# Mutating a minibinder against a replication initiation protein

The surface this binder covers, on the replication initiation protein of Aliivibrio finisterrensis, is made of β-strands flanked by helices and loops. Hydrophobic side chains lie there among polar and charged ones. The binder is a 66-residue miniprotein that meets the site mainly through its first helix and second strand. All structures and binding effects described here are computed, not measured.

Target sequence: MKFEEAAKLTSPFSYRLYQWFNEAKNLNSSKENGTIKVSLDLEWMKKQSGLEGKYERWDVFKAKVINPAVEQINAKTDISVIWKPVKNGRKVDAIQFNYVLEKDESCMKPLRPRLFRRPKVLKGSHEEGVWMRKNLALLLEYEVQLKQYDNKEKLTLADLRKIADYASICDKITEDRVRNEIALRTKKL

Starting binder: QRREERRARRRARLFLEMFDAAELRRQARELLRQGISSDESVRIRVDGNVFVVPGARFFAEALLAQ

Each step makes one mutation in the binder and compares the result with the reference, the best design so far.

## Step 1: F51L

F51, on the binder's second strand, packs against target residues I82 and W83. Leucine here is predicted to make the binder bind worse. It touches only W83, and the binder's F19 also loses I82, so thinner hydrophobic coverage of this strand is the likely cost. The starting design remains the reference.

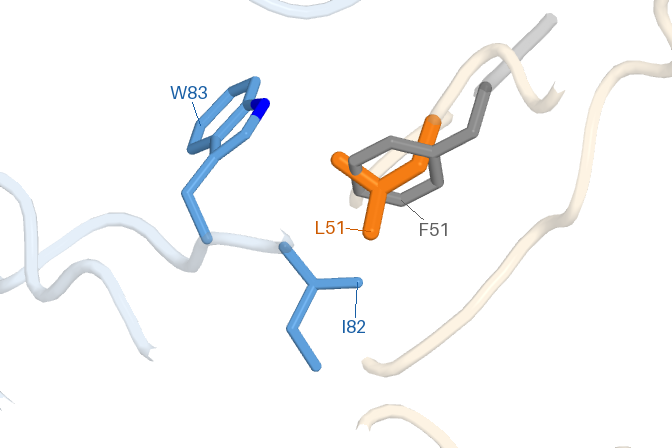
F51L beside target I82 and W83, with the old side chain in gray, the new one in orange and target residues in blue. Dashes in these pictures mark polar contacts in a single prediction; the text goes by what most predictions agree on, which may be fewer bonds.

## Step 2: E17L

E17, on the first helix, only grazes the target's T35. The computed call for E17L is that binding goes up. Leucine packs against target N33, M108, K109 and L111, and its backbone hydrogen-bonds to N33. A nonpolar side chain probably suits this partly greasy patch better than a carboxylate, which is costly to remove from water. E17L joins the reference.

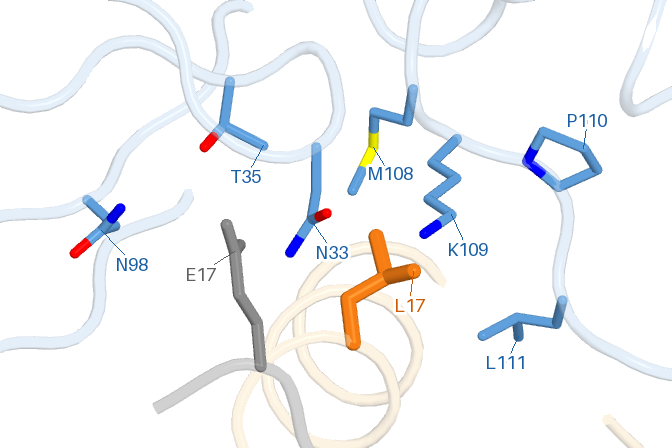
E17L with target N33, T35, M108, K109 and L111.

## Step 3: R13D

R13, one helical turn away, packs on target M108 and L111 and hydrogen-bonds to the backbone of M108 and K109. Modeling suggests that with R13D the binder loses much of its affinity. No reliable bound arrangement emerges, so the new contacts are unknown. Aspartate is short and cannot donate those hydrogen bonds, which may explain the loss. R13 stays.

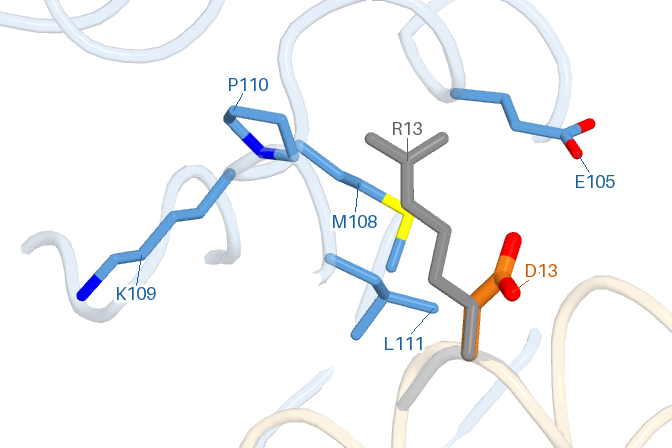
R13D, overlaid on the reference pose, with target E105, M108, K109 and L111.

## Step 4: R11Q

R11, also on the first helix, rests against the target's N74 and hydrogen-bonds to its backbone. In the modeled complex, the R11Q variant binds more favorably than the reference. Glutamine makes the same contacts, while the binder's V52 picks up packing on target E71. Shedding a charge from an arginine-rich helix might help, but the contacts do not clearly explain the gain. R11Q is carried forward.

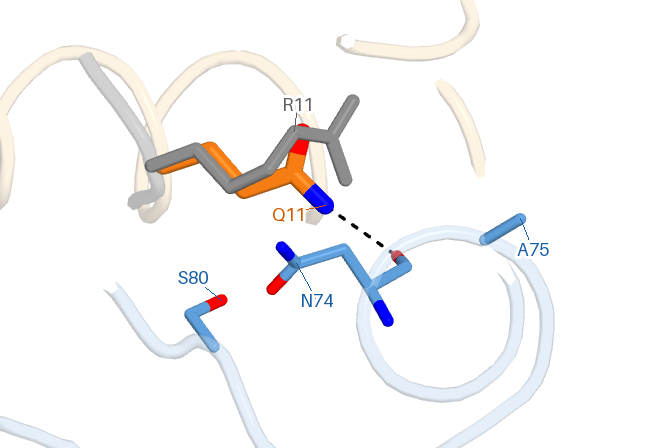
R11Q with target N74, A75 and S80.

## Step 5: F51M

In the current reference, F51 packs only on the target's W83. The bottom line on F51M is improved predicted binding. Methionine reaches both I82 and W83, and the neighboring binder residues V50 and V52 gain a backbone hydrogen bond and packing, respectively, with target N67. The flexible side chain plausibly lets the strand settle closer. The reference now includes F51M.

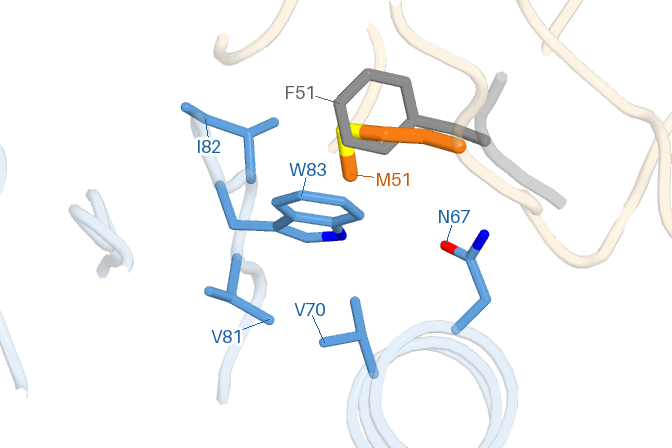
F51M with target N67, V70, I82 and W83.

## Step 6: L17Q

The binder's L17 lies against target N33, M108, K109 and L111. The predicted effect of L17Q on binding is strongly negative. Glutamine leaves all four and turns to T35, where it packs and forms a hydrogen bond. That polar contact appears to be a poor trade for hydrophobic packing, and L17 is kept.

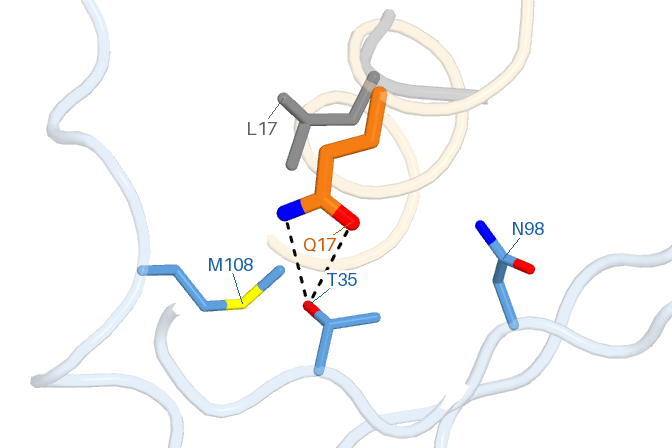
L17Q with target T35, N98 and M108, the old binder overlaid on the new pose.

## Step 7: L14A

L14 sits mid-interface on the first helix, touching target T35, S80, V81, I82 and M108. Alanine is predicted to make the binder bind far worse. The model finds no dependable pose for this variant. A lone methyl group probably cannot fill the space between the target's strand and loops, so the reference keeps L14.

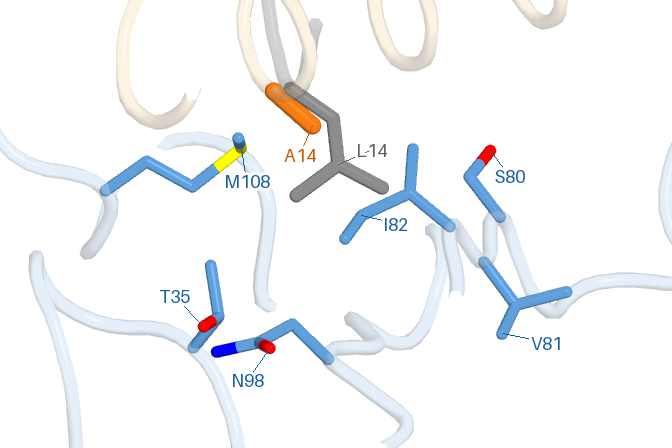
L14A, overlaid on the reference pose, with target T35, S80, V81, I82 and M108.

## Step 8: L17E

This mutation restores the original glutamate in place of the leucine that contacts target N33, M108, K109 and L111. The computed call is that binding goes down. Like glutamine, glutamate abandons the patch and hydrogen-bonds to T35. Since both the neutral and the charged residue lose, missing nonpolar packing is a likelier cause than charge alone. L17 stays.

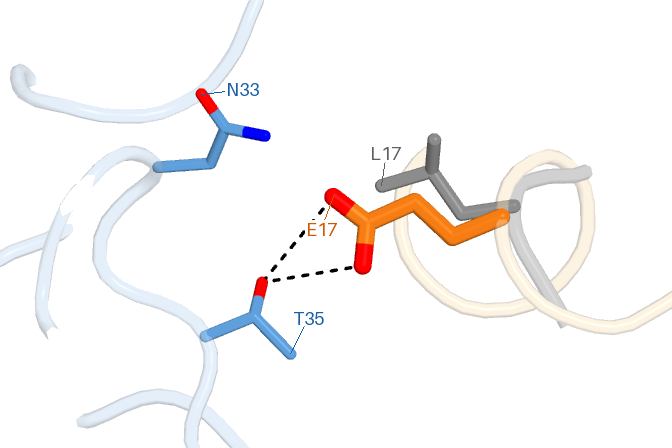
L17E with target N33 and T35, the old binder overlaid on the new pose.

## Step 9: R13V

The binder's R13 both packs on the target's M108–L111 loop and hydrogen-bonds to its backbone. Modeling suggests a large loss of affinity with R13V. Valine still touches M108 and L111, but the hydrogen bonds vanish. Together with aspartate, this suggests that the position needs a long hydrogen-bond donor, although both replacements also suit a helix poorly. The reference is unchanged.

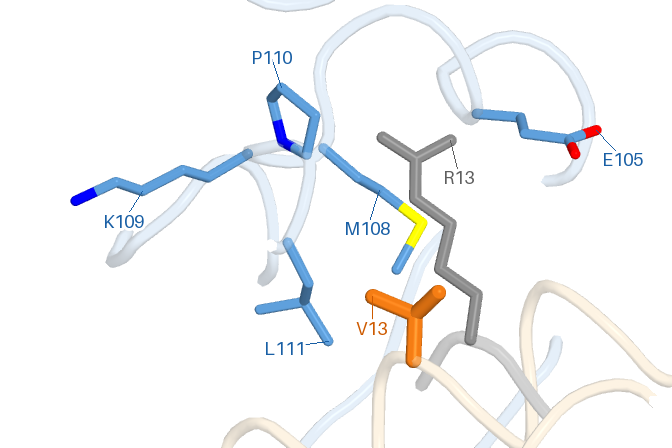
R13V with target E105, M108, K109 and L111.

## Step 10: R10Q

R10, on the first helix, forms a salt bridge with target E105, hydrogen-bonds to S80 and packs on both, as well as on V100 and E102. In the modeled complex, R10Q binds about as favorably as the reference. Glutamine keeps S80 and V100 and hydrogen-bonds to E105 and the L101 backbone. Neutral bonds can apparently stand in for the salt bridge, but without a gain R10 stays.

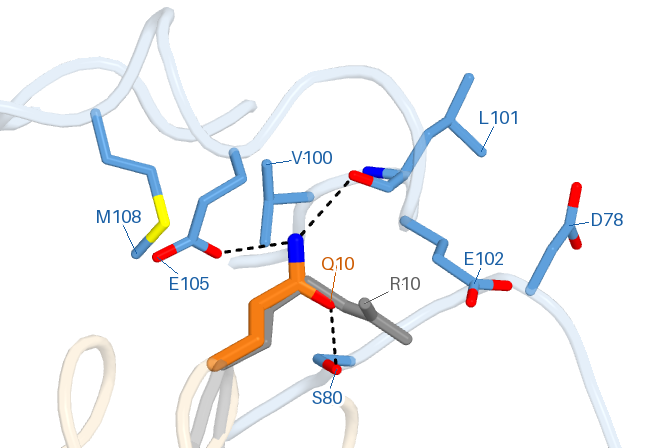
R10Q with target S80, V100, L101, E102 and E105.

## Step 11: N49D

N49, on the second strand, hydrogen-bonds to target K62 and packs on W83 and P85. The bottom line on N49D is that predicted binding is essentially unaffected. Aspartate keeps the packing and forms a salt bridge with K62. The cost of desolvating the charges may cancel their attraction. N49 is retained.

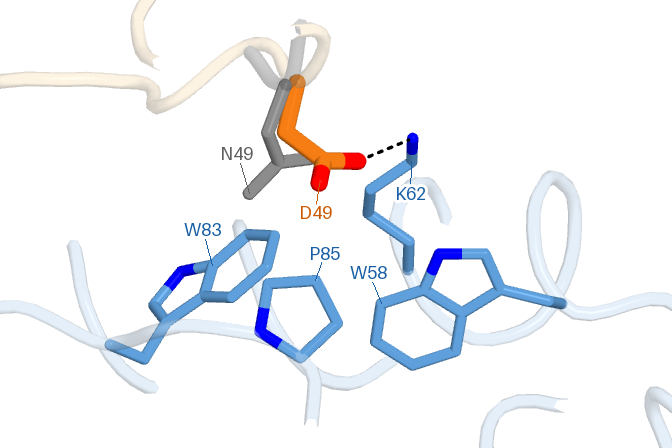
N49D with target W58, K62, W83 and P85.

## Step 12: V52I

The binder's V52 packs against N67 and E71 on a target helix. The predicted effect of V52I on binding is neutral. Isoleucine touches the same residues, so its extra carbon seems to find nothing new to cover. The reference keeps valine.

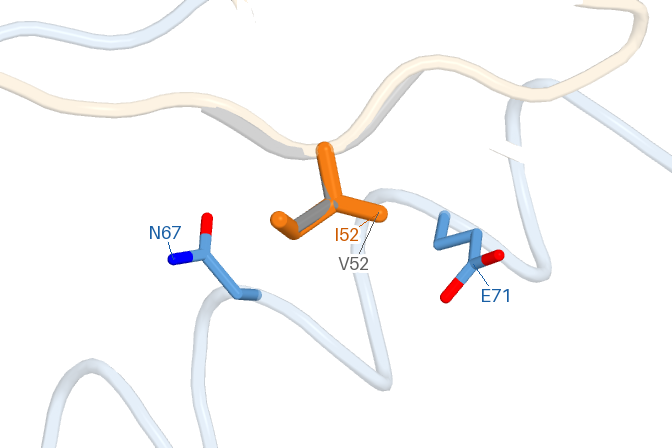
V52I with target N67 and E71.

## Step 13: R10H

The binder's R10 spans target S80, V100, E102 and E105. Histidine is predicted to make binding far worse. It packs only on the glutamates, losing the salt bridge and all contact with S80 and V100. Because glutamine manages without the charge, the likelier problem is that the rigid ring cannot reach those two strand residues. R10 stays.

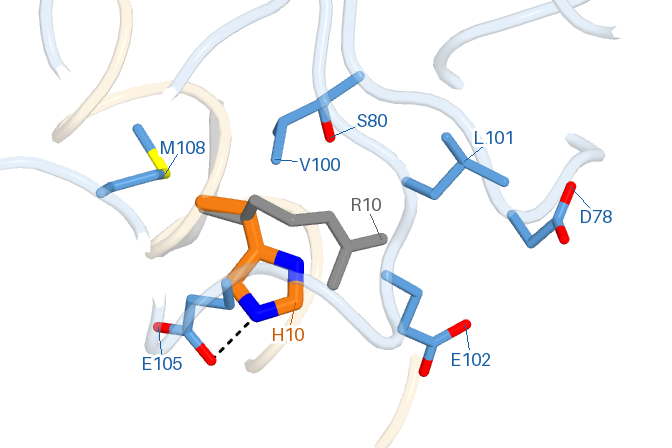
R10H with target S80, V100, E102 and E105.

## Step 14: R9M

R9, on the first helix, has no lasting contact with the target in the reference. The computed call for R9M is that binding stays flat. Methionine finds no steady partner either, as expected for a position that likely faces solvent. The mutation is not adopted.

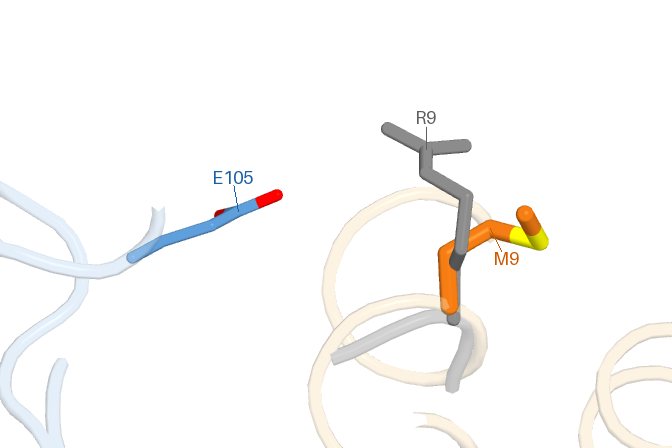
R9M with target E105.

## Step 15: L16K

The first helix's L16 packs on the target's L111. Modeling suggests that L16K costs the binder a great deal of affinity. Lysine still touches L111, but the binder's L17 loses its backbone hydrogen bond to target N33, and its R7 loses hold of target K76. A charge beside this hydrophobic contact may shift the helix, though the local contacts hardly explain so large a drop. L16 is kept.

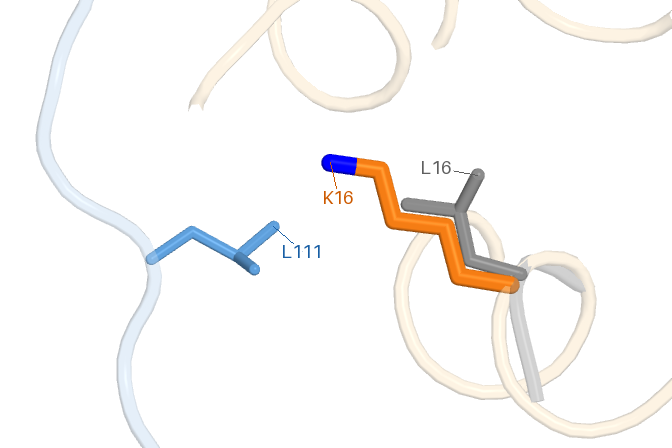
L16K with target L111, the old binder overlaid on the new pose.

## Step 16: M51L

The binder's M51 covers target I82 and W83. In the modeled complex, M51L binds about as favorably as the reference. Leucine now reaches both residues, whereas in step 1 it touched only W83 and fared worse than phenylalanine. Covering both may matter more than which side chain does it, and a residue's value evidently depends on the rest of the design. M51 stays.

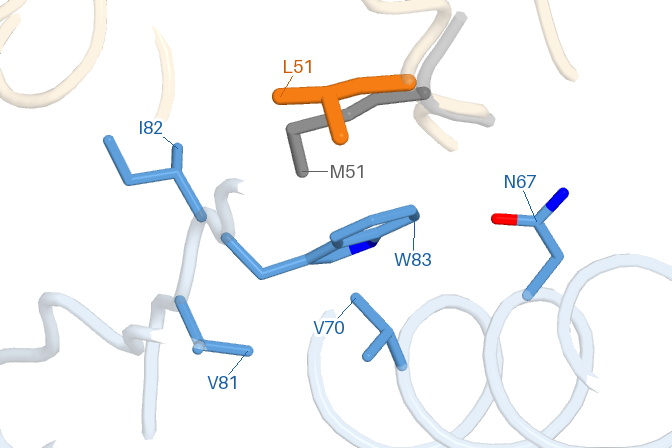
M51L with target N67, V70, I82 and W83.

## The resulting design

The best design carries R11Q, E17L and F51M. It has a confidently modeled interface and is predicted to bind far better than the starting binder.

Final binder: QRREERRARRQARLFLLMFDAAELRRQARELLRQGISSDESVRIRVDGNVMVVPGARFFAEALLAQ

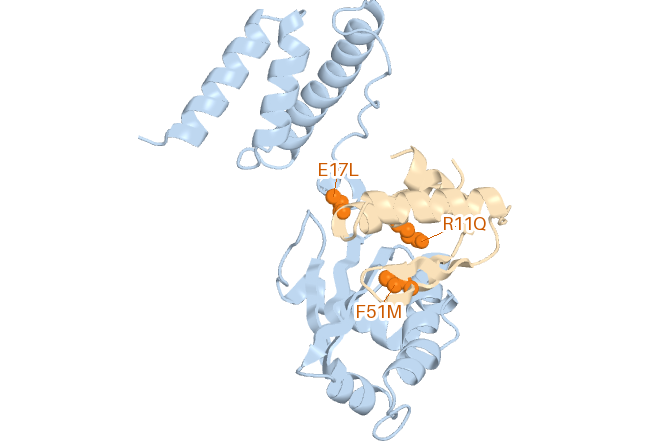
The final complex, with the target in pale blue, the binder in pale orange and side chains that differ from the start as orange spheres.

## What this target wants from a binder

The predictions favor a hydrophobic face on the binder's first helix, with L14 against target S80–I82, L16 against L111, and L17 against N33, M108, K109 and L111. On the second strand, position 51 does best with methionine or leucine covering the target's I82 and W83.

Around that core, they favor long hydrogen-bond donors. Position 13 prefers arginine, which reaches the backbone of target M108 and K109. Position 10 accepts arginine or glutamine, both of which contact target S80, V100 and E105. At position 11, beside target N74, glutamine is preferred to arginine.

The changes to avoid are shrinking L14, placing polar residues at 17 or lysine at 16, shortening R13, and putting histidine at 10. Positions 9, 49 and 52 tolerate the substitutions tried, but neither a new salt bridge nor extra nonpolar bulk there improves predicted binding.